# A nanobody against a Pseudomonas DUF6957 protein

The starting design is a 113-residue nanobody that sits against a long loop and the neighbouring strands of a DUF6957 family protein from Pseudomonas. The structures and binding effects described here are model predictions, and experiments might show something different.

Target sequence, possibly one domain of the protein: MDLLPIVKIANRAGEPIAGVTMSSAPAVEEKLKRTSKPHCFVLAWIVIDVEEADILAPVGSHLLPMVMYGHHVVFDSTGRLKQGDAVLTQFATYYDARGIFETADTVHILLQQGFRKTAHMDTVRAAWAGTPGR

Starting nanobody: DVQLQASGGGSVQAGGSLRLSCVASQNLSNLNIMGWYRQVPGSQRERVALINKRGLWIAGSVEGRFTISRDNAKNSIYLQMNNLKPEDSAVYYCRADTPDGYWGQGTQVTVSS

Predicted complex (target, then binder):
Amino acid sequence: MDLLPIVKIANRAGEPIAGVTMSSAPAVEEKLKRTSKPHCFVLAWIVIDVEEADILAPVGSHLLPMVMYGHHVVFDSTGRLKQGDAVLTQFATYYDARGIFETADTVHILLQQGFRKTAHMDTVRAAWAGTPGR
Amino acid sequence: DVQLQASGGGSVQAGGSLRLSCVASQNLSNLNIMGWYRQVPGSQRERVALINKRGLWIAGSVEGRFTISRDNAKNSIYLQMNNLKPEDSAVYYCRADTPDGYWGQGTQVTVSS
Repeated sequence: MDLLPIVKIANRAGEPIAGVTMSSAPAVEEKLKRTSKPHCFVLAWIVIDVEEADILAPVGSHLLPMVMYGHHVVFDSTGRLKQGDAVLTQFATYYDARGIFETADTVHILLQQGFRKTAHMDTVRAAWAGTPGR
Repeated sequence: DVQLQASGGGSVQAGGSLRLSCVASQNLSNLNIMGWYRQVPGSQRERVALINKRGLWIAGSVEGRFTISRDNAKNSIYLQMNNLKPEDSAVYYCRADTPDGYWGQGTQVTVSS
């Protein structure tokens, strides 16, 4: 695995941004239980604006040019990711800027403080190739 | 096919505001994502703002100054640009998720001093 793309993203300056607090996380999860969609709690996360992503190429897509890298999965409702795993998502379909980062298959609850950063599509593509357990 | 008509550009002093409009030839409910791009001569087009059916994305360089919205009754999306800076000067284009990738005619925004 090539760690350089992840390290380059992590070392860039970024804006701190709040997510879901630990105290509010149970209420957020209760709302999500009303849906059948999987959810995942994540600490130490980065929301990444992706430069040069061509998200309009698939006709009918709902994609935003954003991905999320989480250093520490706390809980995955499907059980596919274990506590302590890292995660790098596909493009988001929705982000509320308050800690809900949704992709086509999963709602990610971003716990506590994280960062918002920018990366080129090539860096993200390289990171996808090197990141297990997506 | 979808035709998009962008308008609302013009000249303004730094700190000023403009509102760009983009009218679609078809019902917006048939389009999953639309948005605004801008281009300075000699550079690649830069993504400024996107809106899908559930939410939006704003580029970091204009966060807090620009907002994107849609009005389904008018088949339009808008870009409200506040606190404009000289570096915002560009031709602004609207685009939607269509097979042809049609850009349409852009609208010039010029921000002075």

Residues are numbered sequentially along each chain, without an antibody numbering scheme. Binder I33, Y37 and R95 gather around L56 of the target loop, while binder N32 and P99 meet the loop at target G60 and V59, respectively. Framework R47 hydrogen-bonds to the target backbone at V50 and A53. In CDR2, L50 and W57 cover target P65, N52 hydrogen-bonds to the backbone of target H62 and T93, and R54 forms a salt bridge with target E102.

All mutations are in the binder. Each mutant is made from, and compared with, the parent sequence, meaning the best design so far.

## CDR1 and CDR3 along the target loop

What happens with I33L in CDR1 and D97S in CDR3?

Prediction: Computed binding goes up. I33 rested against target L56 alone, whereas L33 also reaches I55 and S61 and makes a backbone hydrogen bond with S61. D97 only grazed the target loop, but S97 settles against its L56, G60 and S61 and hydrogen-bonds to the backbone of the latter two. A small, uncharged side chain may let the loop come closer, although the two mutations cannot be credited separately. Both enter the parent sequence.

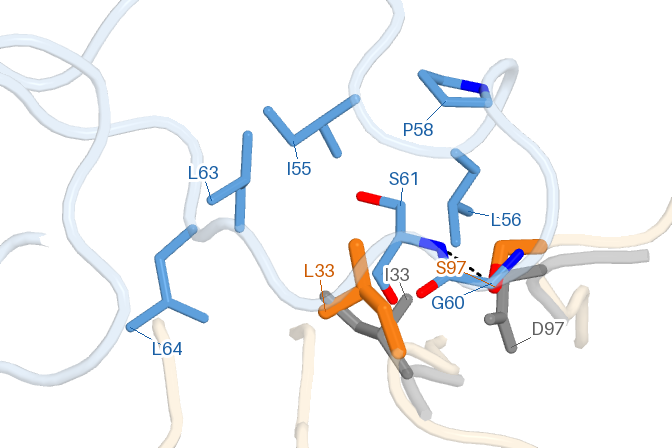
I33L and D97S are shown near target I55, L56, G60 and S61, with old side chains gray, new ones orange and target residues blue. Here and below, any dashes link polar atoms that lie close in one sampled model; only those that persist from model to model count as bonds in the text.

How does the design respond to L33I and S97T, together with L56T in CDR2?

Prediction: The mutant is predicted to weaken binding greatly, and the model finds no reliable way to place it. Binder L56 only brushed target L64, but L33 and S97 both lay against the target loop. Isoleucine and threonine branch right beside the backbone, which may crowd that fit. No single mutation can be blamed.

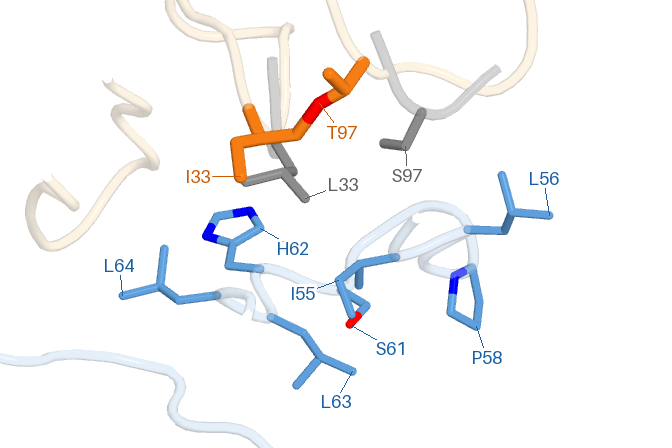
L33I and S97T are shown with target I55, L56, P58 and S61.

What follows from L33Y combined with I58E in CDR2?

Prediction: Computed binding drops sharply, and the arrangement of the complex becomes uncertain. Tyrosine may be too bulky for the space L33 fills beside target I55, L56 and S61. Glutamate might have suited target R116, which I58 only skims, but its own effect is unknown.

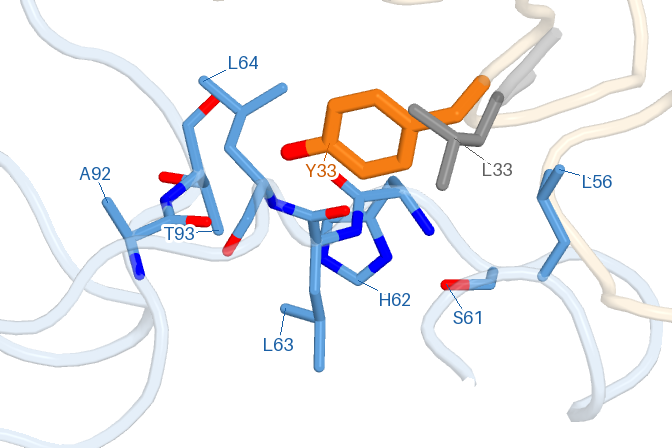
L33Y, laid onto the parent's pose, is shown with target L56, S61, H62 and L63.

What does S97V do on its own?

Prediction: It is predicted to impair binding severely, leaving no dependable docked structure. Valine lacks the hydroxyl that serine offers to the backbone of target S61, and it adds a branch close to the target loop. Either difference could matter.

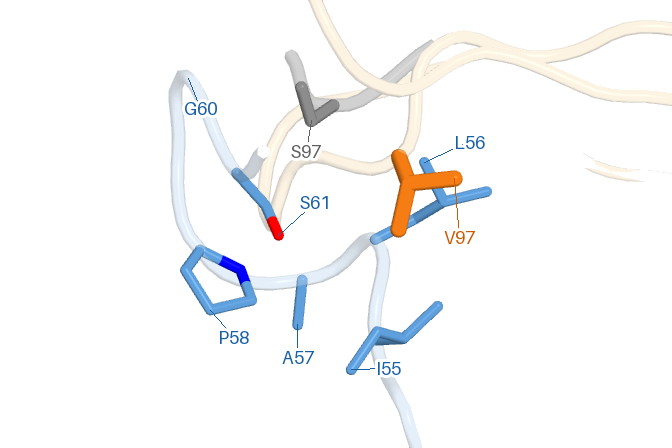
S97V, laid onto the parent's pose, is shown with target L56, G60 and S61.

How do the CDR3 mutations R95V and T98L fare?

Prediction: Computed binding goes down steeply. V95 still touches target L56, as arginine did, while L98 loses threonine's faint contact with target V59. Binder N32 and P99 gain contacts, but L33 loses both its hold on target L56 and its backbone bond to S61. The loop seems to sit differently, so the cost may arise away from the mutated residues.

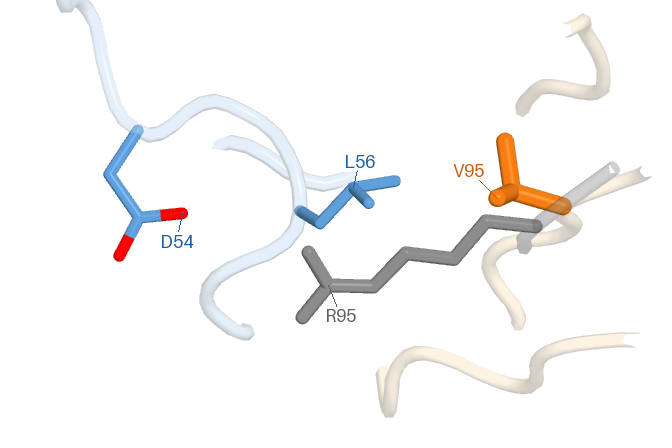
R95V is shown with target D54 and L56.

## CDR2 and neighbouring contacts

What is the effect of L50I, R54K and L56R, all in CDR2?

Prediction: Together they are predicted to weaken binding. I50 keeps target P65 and adds I55, K54 preserves arginine's contacts with target Y94 and E102, and R56 stays at the fringe, near target L64 and Y95. Binder W57 gains contact with target D49, and binder I58 a backbone hydrogen bond to R116. However, binder S97 loses its hydrogen bonds to the target loop, which may offset these gains.

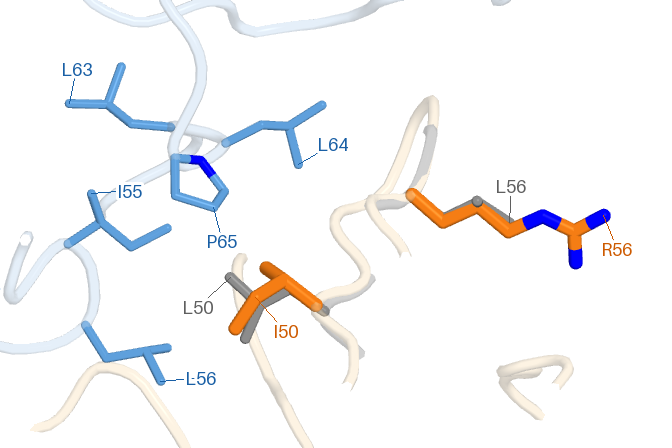
L50I and L56R are shown with target I55, L64 and P65.

What comes of N52D, R54K and S97R?

Prediction: Computed binding falls far below the parent's, with no trustworthy placement. Aspartate cannot donate hydrogen bonds as asparagine does, which could disrupt the links to the backbone of target H62 and T93. Arginine is also far larger than the serine tucked against target G60 and S61. Lysine keeps the charge that faces target E102, but the three effects cannot be separated.

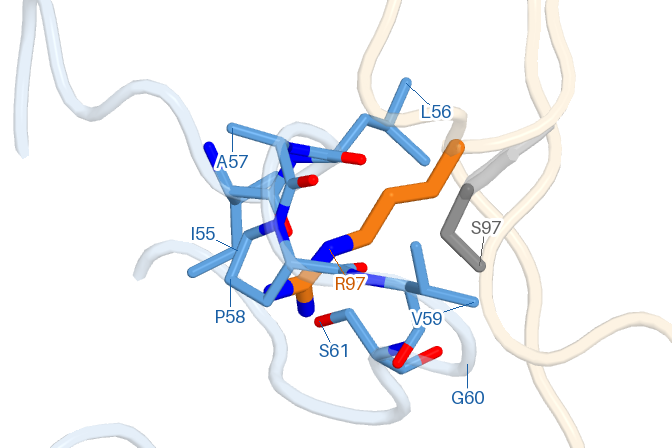
S97R, laid onto the parent's pose, is shown with the target loop from I55 to S61.

What happens when binder L56 loses its side chain through L56G?

Prediction: The mutation is predicted to strengthen binding. Leucine only grazed target L64, and glycine is similarly loose against target L64 and Y95. Nearby, binder W57 now leans on target D49 and the I58 backbone bonds to target R116, while binder S97 gives up some contact with G60 and S61. Glycine may let CDR2 settle more comfortably. The same gains appeared in the mutant carrying L56R, so they do not fully explain the result. L56G joins the parent sequence.

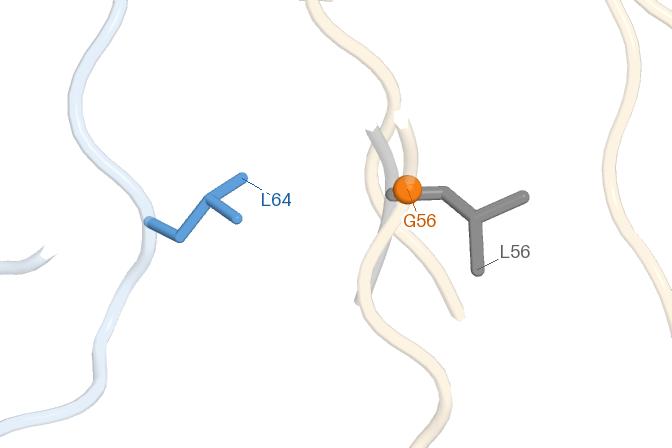
L56G is shown with target L64.

## Around the loop-binding surface

How does G101V in CDR3 affect the design?

Prediction: Computed binding goes down. Neither residue makes lasting contact with the target, yet binder L33 comes away from target I55 and L56, and N32 trades its hydrogen bond to G60 for contact with S61. The effect appears indirect, perhaps because CDR3 needs glycine's backbone freedom here.

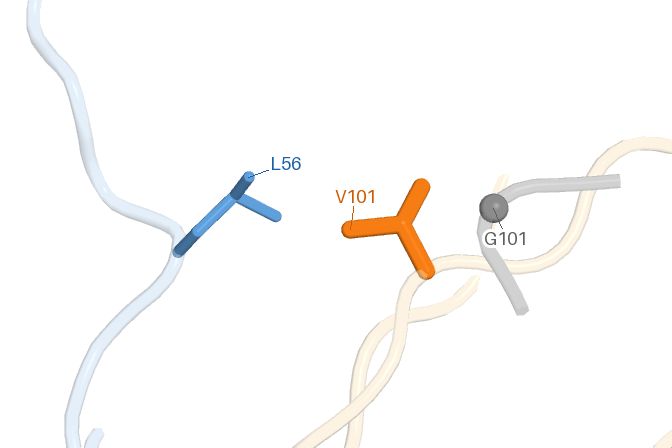
G101V is shown with target L56.

What about L33S paired with G55F in CDR2?

Prediction: The pair is predicted to impair binding heavily, and no convincing complex emerges. Serine removes most of the hydrophobic surface that met target I55 and L56. Phenylalanine puts a large ring where glycine just skirted target Y94. Either a cavity or crowding could be responsible.

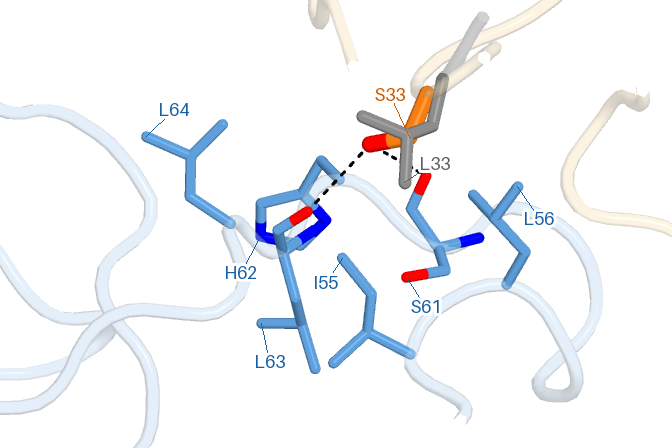
L33S is shown with target I55, L56 and S61.

What does N32K in CDR1 do?

Prediction: Computed binding stays about the same. Lysine still lies against target G60 and H62 but lacks asparagine's hydrogen bond to the G60 backbone, and binder N52 loses some contact with H62. That bond to G60 therefore seems dispensable. The parent sequence keeps N32.

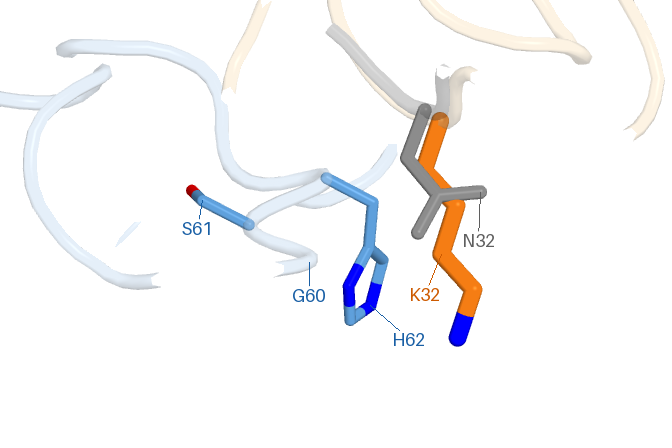
N32K is shown with target G60, S61 and H62.

How do L50H and N52E fare in CDR2?

Prediction: They are predicted to weaken binding drastically, with the nanobody's position left unresolved. Histidine brings polarity to a spot where leucine met the hydrophobic target residues L56 and P65. Glutamate is longer than asparagine and, like aspartate, has no side-chain donor for the target backbone. Both are plausible causes.

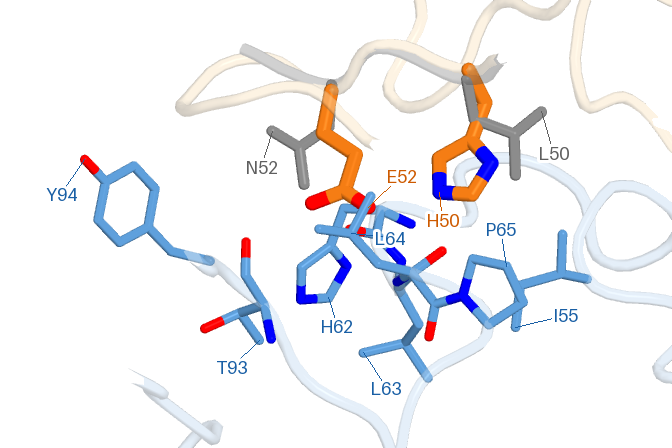
N52E and L50H, laid onto the parent's pose, are shown with target H62, P65 and T93.

What is the effect of the conservative mutation I58L?

Prediction: Computed binding goes down. Both residues make the same backbone hydrogen bond to target R116, so the contacts offer no explanation.

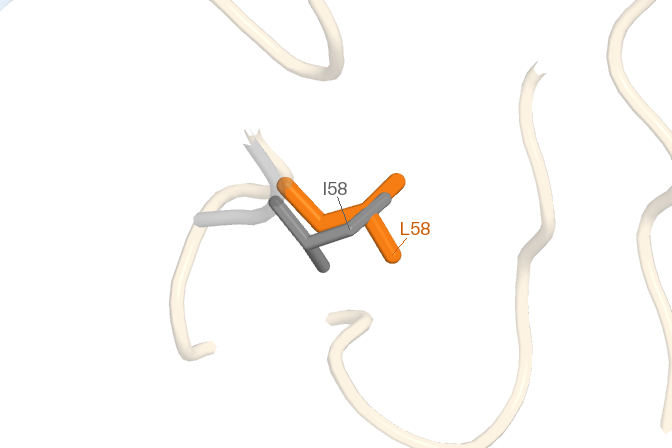
I58L is shown, with no target residue close enough to be drawn.

## CDR1 facing the target loop

What happens with L33E alone?

Prediction: It is predicted to impair binding greatly. Leucine nestled against target I55, L56 and S61, whereas glutamate only skims the loop and loses the backbone bond to S61. Binder Y37 and L50 also release target L56, and N32 loses its bond to G60. A charge in this hydrophobic cluster probably loosens the surrounding fit.

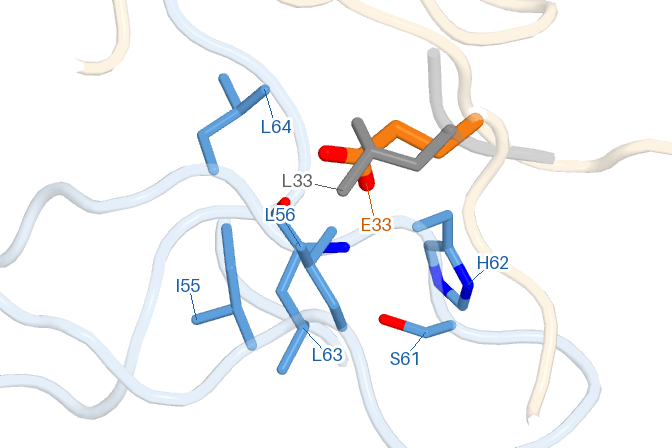
L33E is shown with target I55, L56, H62 and L63.

What results from N32P with L33I and S97D, which restore two starting residues?

Prediction: Computed binding declines steeply. P32 keeps target H62 but loses G60. I33 merely brushes target L63 and L64, and D97 leaves target L56 to hover near G60, S61 and H62. This fits a preference for L33 and S97, although proline's constraint on the CDR1 backbone may contribute.

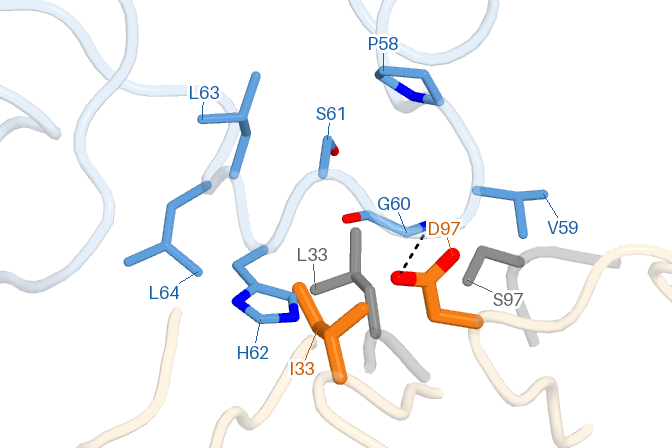
L33I and S97D are shown with the target loop from P58 to L64.

How does the combination N32T, L33F and L50V perform?

Prediction: It is predicted to weaken binding by a wide margin. T32 exchanges contacts with target G60 and H62 for a hydrogen bond to the S61 backbone. F33 touches the same residues as leucine but lacks its backbone bond to target S61. The shorter V50 loses target L56 and hardly reaches P65. Side-chain size and shape thus seem to matter along with hydrophobicity.

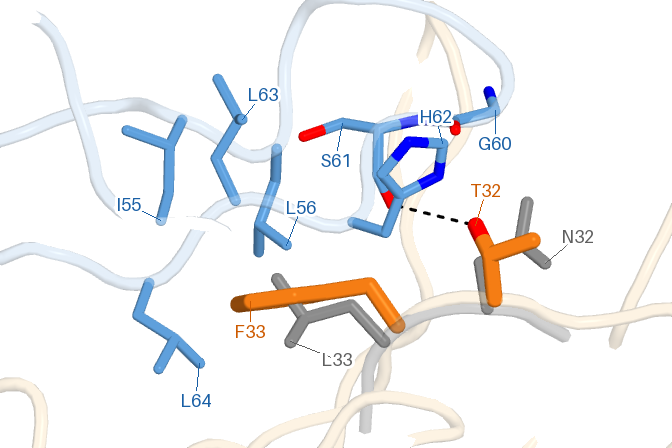
L33F and N32T are shown with target I55, L56, G60 and S61.

## CDR2 and CDR3 against the target backbone

What do G55S in CDR2 and T98G and P99K in CDR3 do together?

Prediction: Computed binding goes up. Where glycine only grazed target Y94, S55 rests against it and hydrogen-bonds to the backbone of target Y95. G98 forms a backbone bond with target L56, where threonine had no lasting contact, while K99 touches target V59 more lightly than proline did. Binder R95 gains a salt bridge to target D54, binder D100 makes a backbone bond with target A57, and S97 takes over from L33 in lying against target S61. A more flexible CDR3 may follow the target backbone more closely, but no mutation is tested alone. All three are kept.

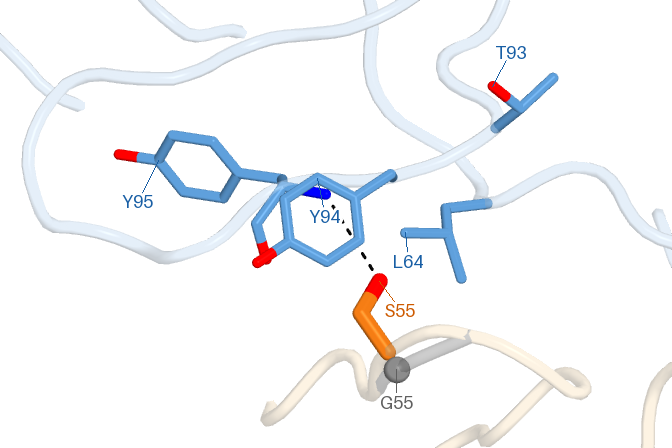
G55S is shown with target T93, Y94 and Y95.

## What this target wants from a binder

The best design overall carries I33L, G55S, L56G, D97S, T98G and P99K. Its interface is modelled with confidence, and it is predicted to bind far better than the starting nanobody.

Final sequence: DVQLQASGGGSVQAGGSLRLSCVASQNLSNLNLMGWYRQVPGSQRERVALINKRSGWIAGSVEGRFTISRDNAKNSIYLQMNNLKPEDSAVYYCRASGKDGYWGQGTQVTVSS

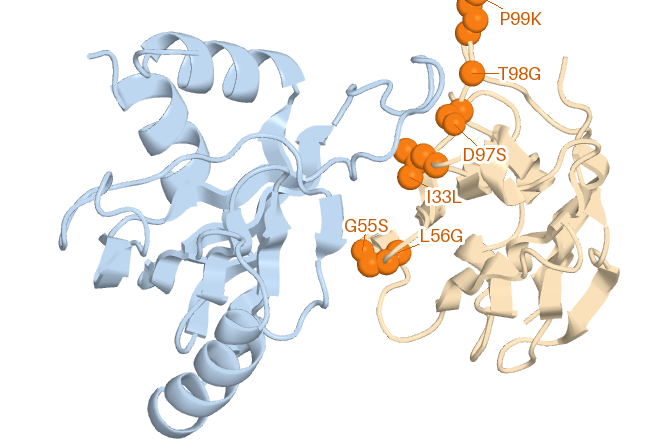
The final complex is shown with the target pale blue, the binder pale orange and the side chains that differ from the start as orange spheres.

The predictions favor a close hydrophobic fit around target I55, L56 and P65, supplied by binder L33, Y37, L50 and W57. Leucine looks best suited to position 33. In CDR3 they favor a small, polar serine at 97 and glycine at 101, along with a backbone that can pair with target L56 and A57, as it does through G98 and D100.

In CDR2, the favored design has a hydrogen-bond donor at 52, a small polar residue at 55, glycine at 56 and isoleucine at 58. Binder R47 bonds to the target backbone, and binder R54, R95 and E63 pair with target E102, D54 and R116, respectively, although none of these is tested alone. Position 32 accepts either asparagine or lysine.

The clearest things to avoid in the predictions are a negative charge at 33, valine at 97 or 101, and leucine at 58. With less certainty, because they come from combined mutations, the predictions also disfavor aromatic or very small residues at 33, acidic residues at 52, and bulky ones at 55 or 97.